The starting design is an 82-residue minibinder set against a Bacillaceae acyl-CoA thioester hydrolase. All structures and outcomes here are computed, so effects on binding, however reasonable they seem, remain predictions.

Target: MITKNIRIQFVDTDLSQRIHYSSIFRYFEIMDHDFFRRIGYSYKKIFQLGLDMPRVHVECSYLGNIEYDDELEVQASISKIGKSSYTFSFSFYKENILVAKGGITNVFIDRSTGKSVPIPDFIRSELLKHHDPVSV

Starting binder: SARLRAVARSFDRFGVAADEALRRHARGSPIKSLEIYPYRDDDGELRLRLEAELRDGTEIRINADPDGSRLRVRVASAADAQ

Folding the sequences together gives this model.
Amino acid sequence: MITKNIRIQFVDTDLSQRIHYSSIFRYFEIMDHDFFRRIGYSYKKIFQLGLDMPRVHVECSYLGNIEYDDELEVQASISKIGKSSYTFSFSFYKENILVAKGGITNVFIDRSTGKSVPIPDFIRSELLKHHDPVSV
Amino acid sequence: SARLRAVARSFDRFGVAADEALRRHARGSPIKSLEIYPYRDDDGELRLRLEAELRDGTEIRINADPDGSRLRVRVASAADAQ
């Protein structure tokens, strides 16, 4: 499990000071990229290895109100690990109340061919350390 | 597989454009859930689709080319499904 606190910025909100629905996806990406950086294989390094991890699915359930200046705790885990794909799942808490949850699914591909490839073993082992099948 | 990369590159642009269209068609009703994924249209072309469910049971579907250049919106209410 990876945890990060965020504070909702003015740029993330509309005229009603409620979060833009798409702003949540920026935090998904931040968490996903931060995870790979922390395990020693940033997206940039994965790219240099001839691989890529394109996003092929995103979802979010909006369970509570999120507004400007709210402080949220974001908890992230790996909910699914396939042969070539993984799902990163996120839960957003405001004052310990779940206000949003969602996930992204990425697929490992060979950059030169665009074909899917199995998740490299050294990455798979790190994904398994953060696997929580009951998330999302 | 070359088309999968094209879809992935346009995913964020589609999300922003679709969010704007979604807000216009939701007309202030709260969004319950949102999902974005690729699908194949009747011509076999890989495109991005957003599906949203509003808390009042209304469903909104937004389709676009993989590059997000064109959007098509469909709205269906729960009452129409009865």
């Amino acid at each position: 499990m990876i945890t990060k606190n965020i504070r909702i910025q003015f740029v993330d909100t509309d005229l009603s000071q409620r979060i833009h629905y798409s702003s949540i996806f920026r935090y998904f990406e931040i968490m996903d990229h931060d995870f790979f950086r922390r395990i020693g294989y940033s997206y940039k390094k994965i790219f240099q290895l001839g691989l890529d991890m394109p996003r092929v699915h995103v979802e979010c359930s909006y369970l509570g109100n999120i507004e400007y200046d709210d402080e949220l705790e974001v908890q992230a885990s790996i909910s699914k690990i396939g042969k070539s794909s993984y799902t990163f799942s996120f839960s957003f808490y405001k004052e310990n109340i779940l206000v949003a949850k969602g996930g992204i699914t990425n697929v490992f591909i060979d950059r030169s061919t665009g074909k899917s490839v199995p998740i490299p073993d050294f990455i798979r082992s790190e994904l398994l350390k953060h696997h929580d099948p009951v998330s999302v | 597989s070359a088309r999968l990369r094209a879809v992935a590159r346009s995913f964020d642009r589609f999300g922003v454009a679709a969010d704007e269209a979604l807000r216009r068609h939701a007309r202030g009703s709260p969004i319950k859930s949102l999902e974005i994924y690729p699908y194949r249209d009747d011509d076999g072309e890989l495109r991005l689709r957003l599906e949203a469910e509003l808390r009042d049971g209304t469903e909104i579907r937004i389709n676009a080319d993989p590059d997000g250049s064109r959007l098509r919106v469909r709205v269906a209410s729960a009452a129409d499904a009865q």

The binder's first strand pairs with a target strand, making backbone hydrogen bonds to the target's Val58, Cys60 and Tyr62. Its first helix lies alongside, reaching from the target's Ile109 past Pro54 and Arg55 to Tyr21 and Ser22. Every replacement below is made in the binder and compared with the working design, the best one so far.

## Variant 1: L34R

Leu34, in the binder's strand, packs against the target's Phe25 and Tyr62 and pairs with the backbone of Cys60. Arginine here is strongly disfavored by the calculation. No reliable pose emerges, probably because a long, charged side chain fits poorly between these aromatic rings.

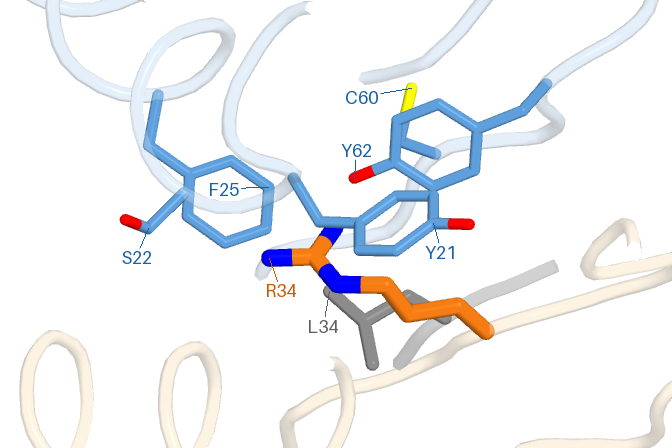
L34R, overlaid on the earlier pose near the target's Phe25, Cys60 and Tyr62, with the old side chain gray, the new one orange and target residues blue. Only one of the repeated predictions is pictured each time, with dashes for its possible hydrogen bonds; the text follows the consensus of the predictions, so the two can differ.

## Variant 2: P38V

Pro38, further along the strand, only grazes the target's Val56. The calculation favors valine, and this becomes the working design. Val38 packs against Val56 and forms a backbone hydrogen bond with it. Proline lacks a backbone NH, so removing it likely lets the strand pairing extend.

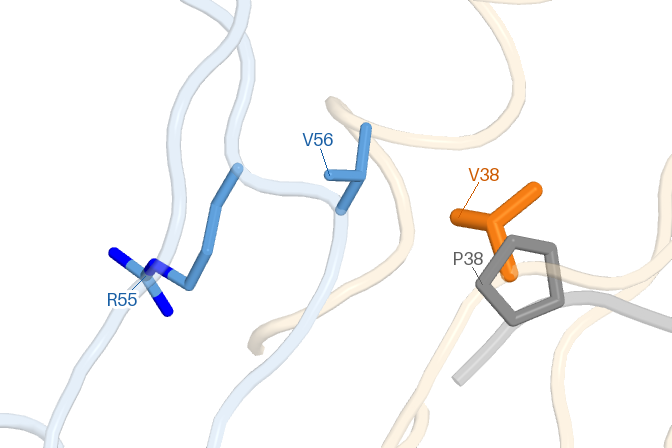
P38V beside the target's Arg55 and Val56.

## Variant 3: F11I+I31F

Phe11, on the helix, covers the target's Arg55 through Val58. Ile31, in a loop, packs against the target's Tyr21 and Tyr62, and its backbone hydrogen-bonds to Tyr21. The pair is disfavored. Ile11 reaches only Arg55 and Val56, while Phe31 keeps the packing but loses the hydrogen bond. Either loss could matter.

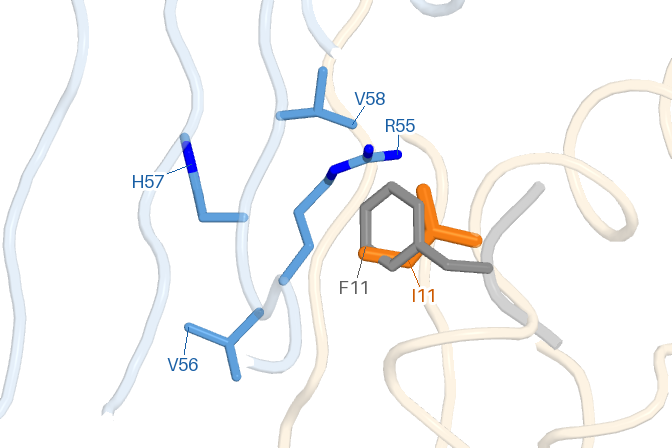
F11I with the target's Arg55 through Val58.

## Variant 4: R5E+K32Q+I36V

The helix's Arg5 touches the target's Ile109 and bonds to the backbone of Arg111, close to its like charge. In the strand, Lys32 pairs with the target's Tyr62, and Ile36 pairs with Val58 while packing against it and Phe25.

The calculation is indifferent. Both strand pairings survive, though Val36 loses its packing and Glu5 keeps only Ile109. Relief of charge repulsion may offset those losses.

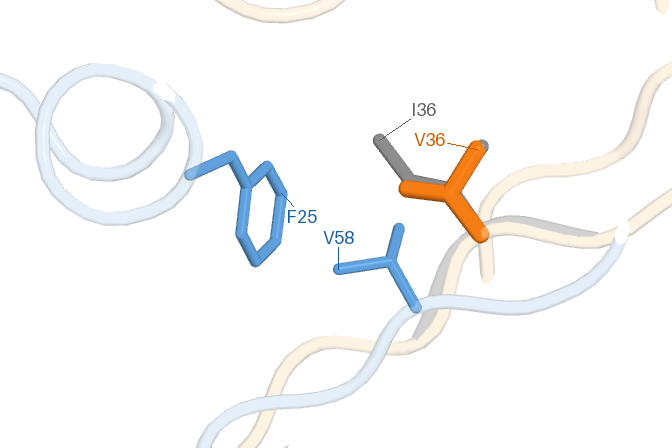
I36V near the target's Phe25 and Val58.

## Variant 5: F11L+R23F

Phe11 spans four residues of the target strand, and the helix's Arg23 forms a salt bridge with the target's Asp14. Replacing both makes little difference. Leu11 retains only Arg55 and Val56, and Phe23 finds no lasting partner. Apparently neither the aromatic ring at 11 nor this salt bridge is essential.

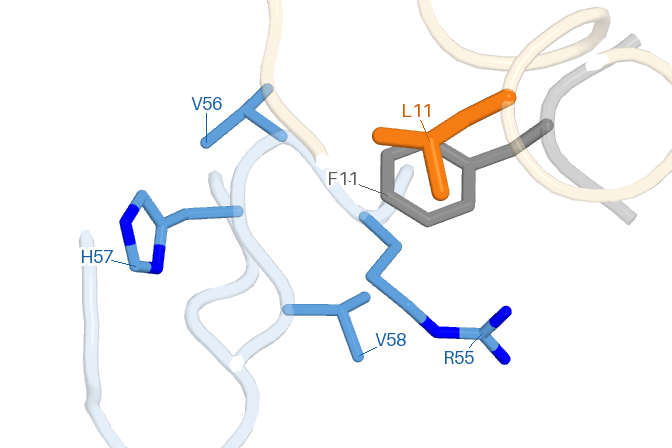
F11L with the target's Arg55 through Val58.

## Variant 6: R9Y+D19F

On the helix, Arg9 has no steady target contact, while Asp19 hydrogen-bonds to the target's His20 and the backbone of Tyr21. This variant is favored and becomes the working design.

Tyr9 hydrogen-bonds to the target's Asp52 and packs against it, Pro54 and Ile109. Phe19 settles against the target's Tyr21, Ser22 and Phe25. Both rings plausibly help by covering largely nonpolar surface, but their contributions cannot be separated.

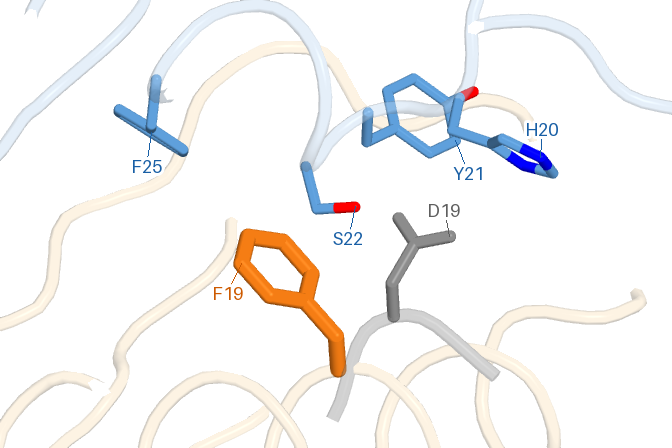
D19F among the target's His20, Tyr21, Ser22 and Phe25.

## Variant 7: I31M+Y37V

Ile31 sits against the target's Tyr21 and Tyr62, and the strand's Tyr37 rests on the target's His57. The calculation strongly disfavors this combination. Met31 loses the backbone bond to Tyr21, Val37 scarcely reaches His57, and the binder's Tyr9 and Phe19 both shed contacts. The scattered losses suggest a subtly shifted fit.

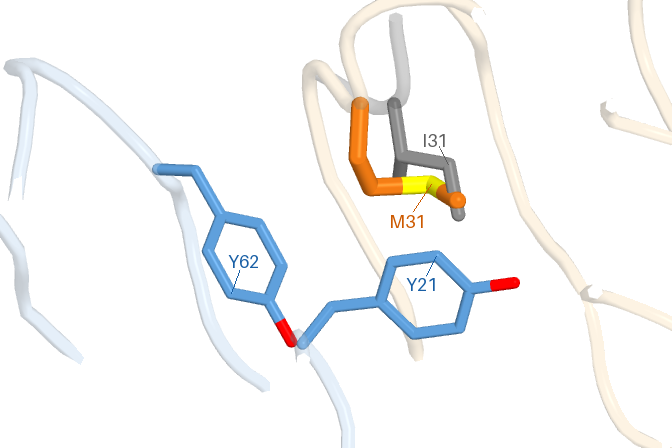
I31M beside the target's Tyr21 and Tyr62.

## Variant 8: L4Q+F11N

Leu4, early in the helix, brushes the target's Val56, Val107 and Ser116, while Phe11 lies across Arg55 through Val58. The result is strongly disfavored. Neither new residue holds a contact, and the binder's Arg5 and Ala8 lose contacts too. Polar amides probably cannot keep this helix face seated, although neither replacement is tested alone.

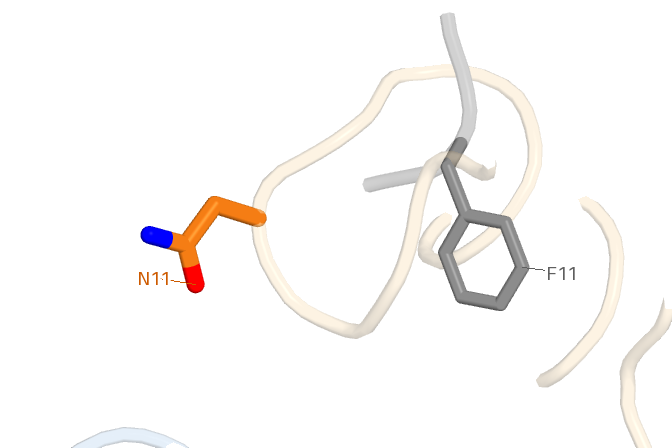
F11N, with the old binder overlaid on the new pose and no target residue near enough to draw.

## Variant 9: R5Q+Y37V

Arg5 now packs against the target's Ile109 and Gly114 and bonds to the backbone of Arg111, while Tyr37 touches the target's His57. The calculation disfavors the pair. Gln5 and Val37 keep their packing, but the Arg111 bond goes, and the binder's Tyr9 lets go of the target's Asp52 and Pro54. Variant 4 tolerated losing the Arg111 bond, so Tyr9's losses seem the likelier cost.

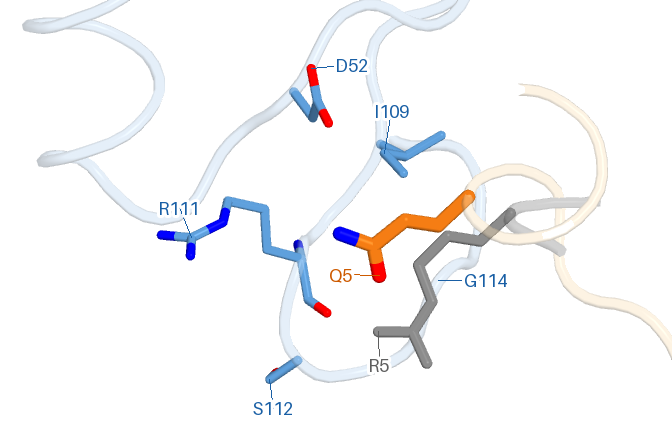
R5Q near the target's Ile109, Arg111 and Gly114.

## Variant 10: L4I+E35W+I36L

Leu4 touches the target only lightly. The strand's Glu35 hydrogen-bonds to the target's His57 and lies against the like-charged Glu59, while Ile36 packs and pairs with Val58. Together, the replacements are disfavored.

Ile4 gains the target's Ile109, but Trp35 touches only Glu59 and Leu36 keeps only its backbone bond. The binder's Tyr9 again loses Asp52 and Pro54. Reduced contact along both strand and helix may explain the outcome.

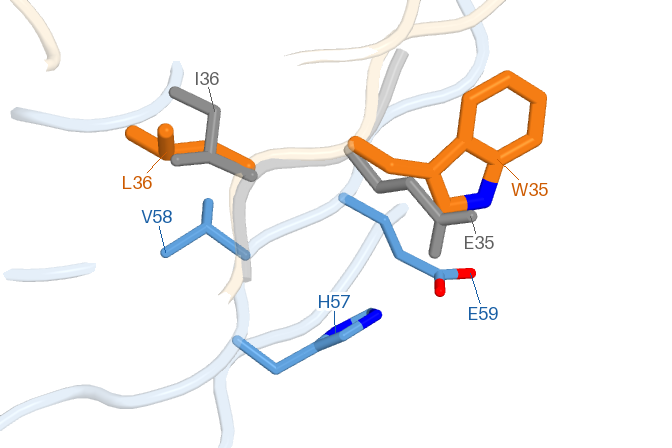
E35W and I36L along the target's His57, Val58 and Glu59.

## Variant 11: S1Q+A8F

Ser1, at the binder's tip, skims the target's Gly114 through Ser116, and the helix's Ala8 packs against the target's Pro54. This variant is disfavored. Gln1 reaches the target's Lys115 and Phe8 adds Val56, yet neighboring Tyr9 loses Asp52 and Pro54. The bulky new ring may crowd it out.

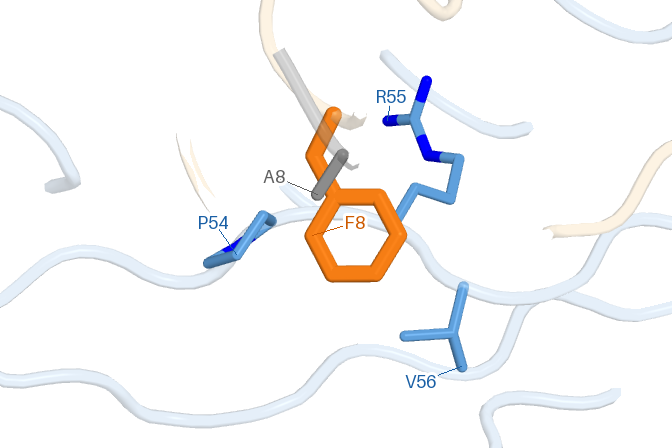
A8F beside the target's Pro54, Arg55 and Val56.

## Variant 12: R5A+R55E

Arg5 contacts the target's Ile109, Arg111 and Gly114. The binder's own Arg55, in a loop, bonds to the backbone of the target's Tyr62. The calculation shows no clear preference, so the working design stands. Ala5 still packs against Ile109 and Gly114, while Glu55 has no stable contact. Both arginine hydrogen bonds seem dispensable, unless opposing effects cancel.

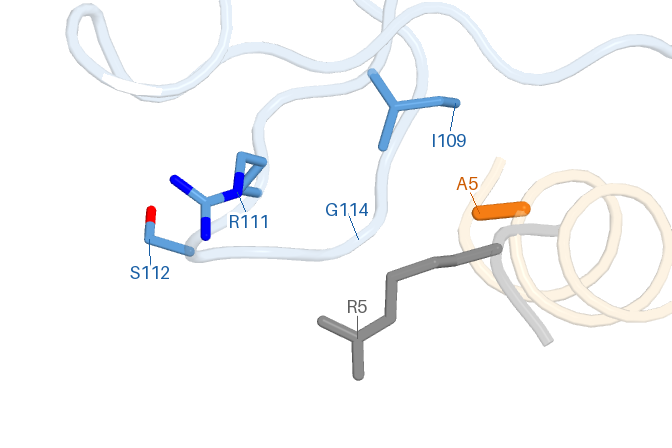
R5A near the target's Ile109, Arg111 and Gly114.

## Variant 13: G15E+E35S+I36M

Gly15, in the helix, has no steady contact. Glu35 lies against the target's His57 and Glu59, and Ile36 against Val58. The trio is favored by the calculation and carried forward.

Glu15 forms a salt bridge with the target's Arg55. Ser35 gives up the His57 bond but touches Glu59 without a competing negative charge, and Met36 reaches the target's Phe25 while staying paired with Val58. Better charge matching and longer nonpolar reach could each contribute.

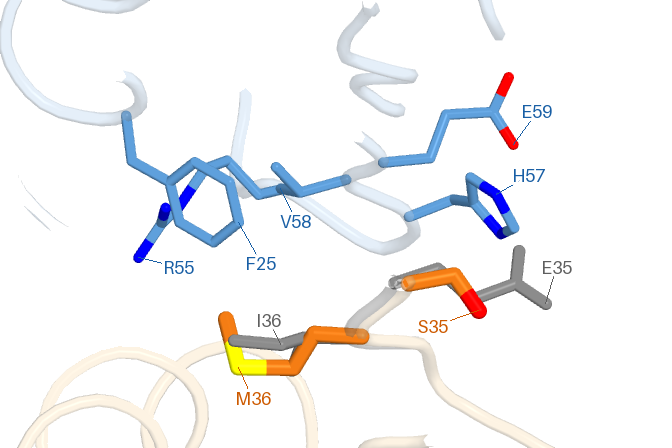
I36M and E35S with the target's Phe25, Arg55, His57, Val58 and Glu59.

## Variant 14: R5A+Y37S

Arg5 still lies against the target's Ile109 and Gly114, bonded to Arg111, and Tyr37 packs against His57. The calculation favors this pair, making it the working design.

Ala5 keeps the packing, and Ser37 hydrogen-bonds to His57, which valine could not do. The binder's Phe11 and Met36 also regain the target's His57 and Val58, respectively. Smaller side chains may allow a closer fit. R5A earlier appeared in a neutral variant, which hints at a role for Ser37 without isolating it.

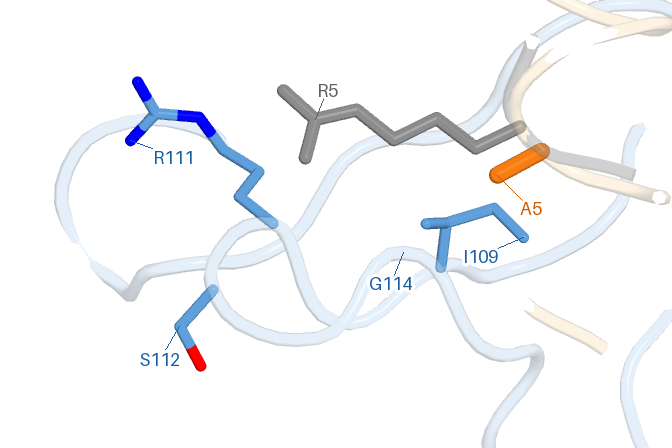
R5A with the target's Ile109, Arg111, Ser112 and Gly114.

## Variant 15: I31W

Ile31 packs against the target's Tyr21 and Tyr62, with a backbone bond to Tyr21. Tryptophan is disfavored. It touches both rings but loses that bond, as phenylalanine and methionine did, and the binder's Met36 loses the target's Phe25. Isoleucine's compact, branched shape probably positions the loop better.

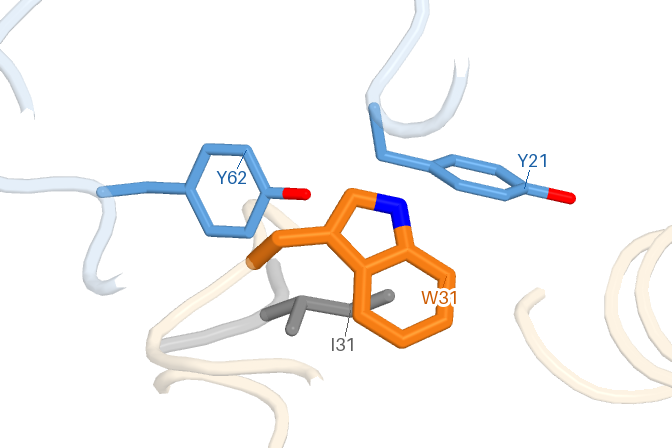
I31W beside the target's Tyr21 and Tyr62.

## Variant 16: L34V

Leu34 packs against the target's Phe25 and Tyr62 and pairs with Cys60. Valine is neither favored nor disfavored, and leucine stays. Val34 loses Phe25 but keeps the other two contacts. Alongside the arginine result, this suggests that a nonpolar side chain matters more here than its exact reach.

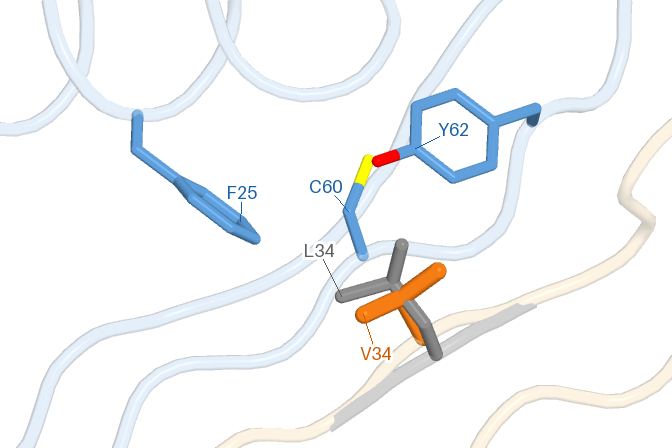
L34V near the target's Phe25, Cys60 and Tyr62.

## The resulting design

The best design overall is variant 14, carrying R5A+R9Y+G15E+D19F+E35S+I36M+Y37S+P38V. The calculation strongly favors it over the start and predicts its interface with confidence.

Final binder: SARLAAVAYSFDRFEVAAFEALRRHARGSPIKSLSMSVYRDDDGELRLRLEAELRDGTEIRINADPDGSRLRVRVASAADAQ

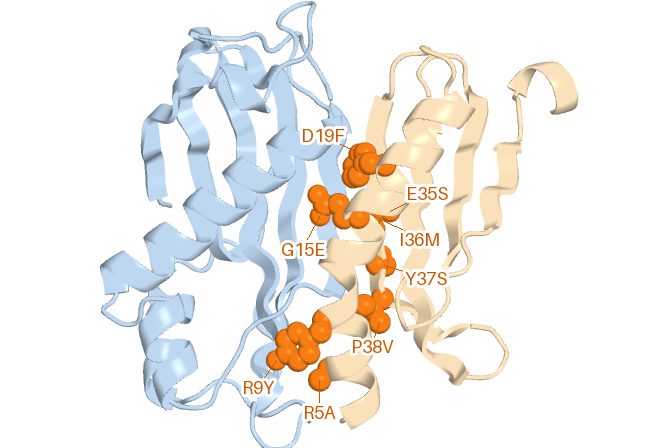
The whole final complex, with the target pale blue, the binder pale orange and side chains that differ from the start as orange spheres.

## What this target wants

The predictions favor a strand whose positions 32, 34, 36 and 38 pair with the target's Tyr62, Cys60, Val58 and Val56. They favor nonpolar side chains around the target's Tyr21, Phe25 and Tyr62: phenylalanine at binder position 19, isoleucine at 31, leucine or valine at 34 and methionine at 36. Small polar serines at 35 and 37 suit the target's Glu59 and His57.

Along the helix, they favor a nonpolar residue at 11, tyrosine at 9 against the target's Asp52 and Pro54, and acids at 12 and 15 facing the target's Arg55. Alanine suffices at 5 and 8. Many of these preferences rest on combined replacements.

The clearest things to avoid are arginine at 34, proline at 38 and tryptophan at 31. With less certainty, the predictions also argue against polar amides at 4 and 11, a bulky ring at 8 and valine at 37.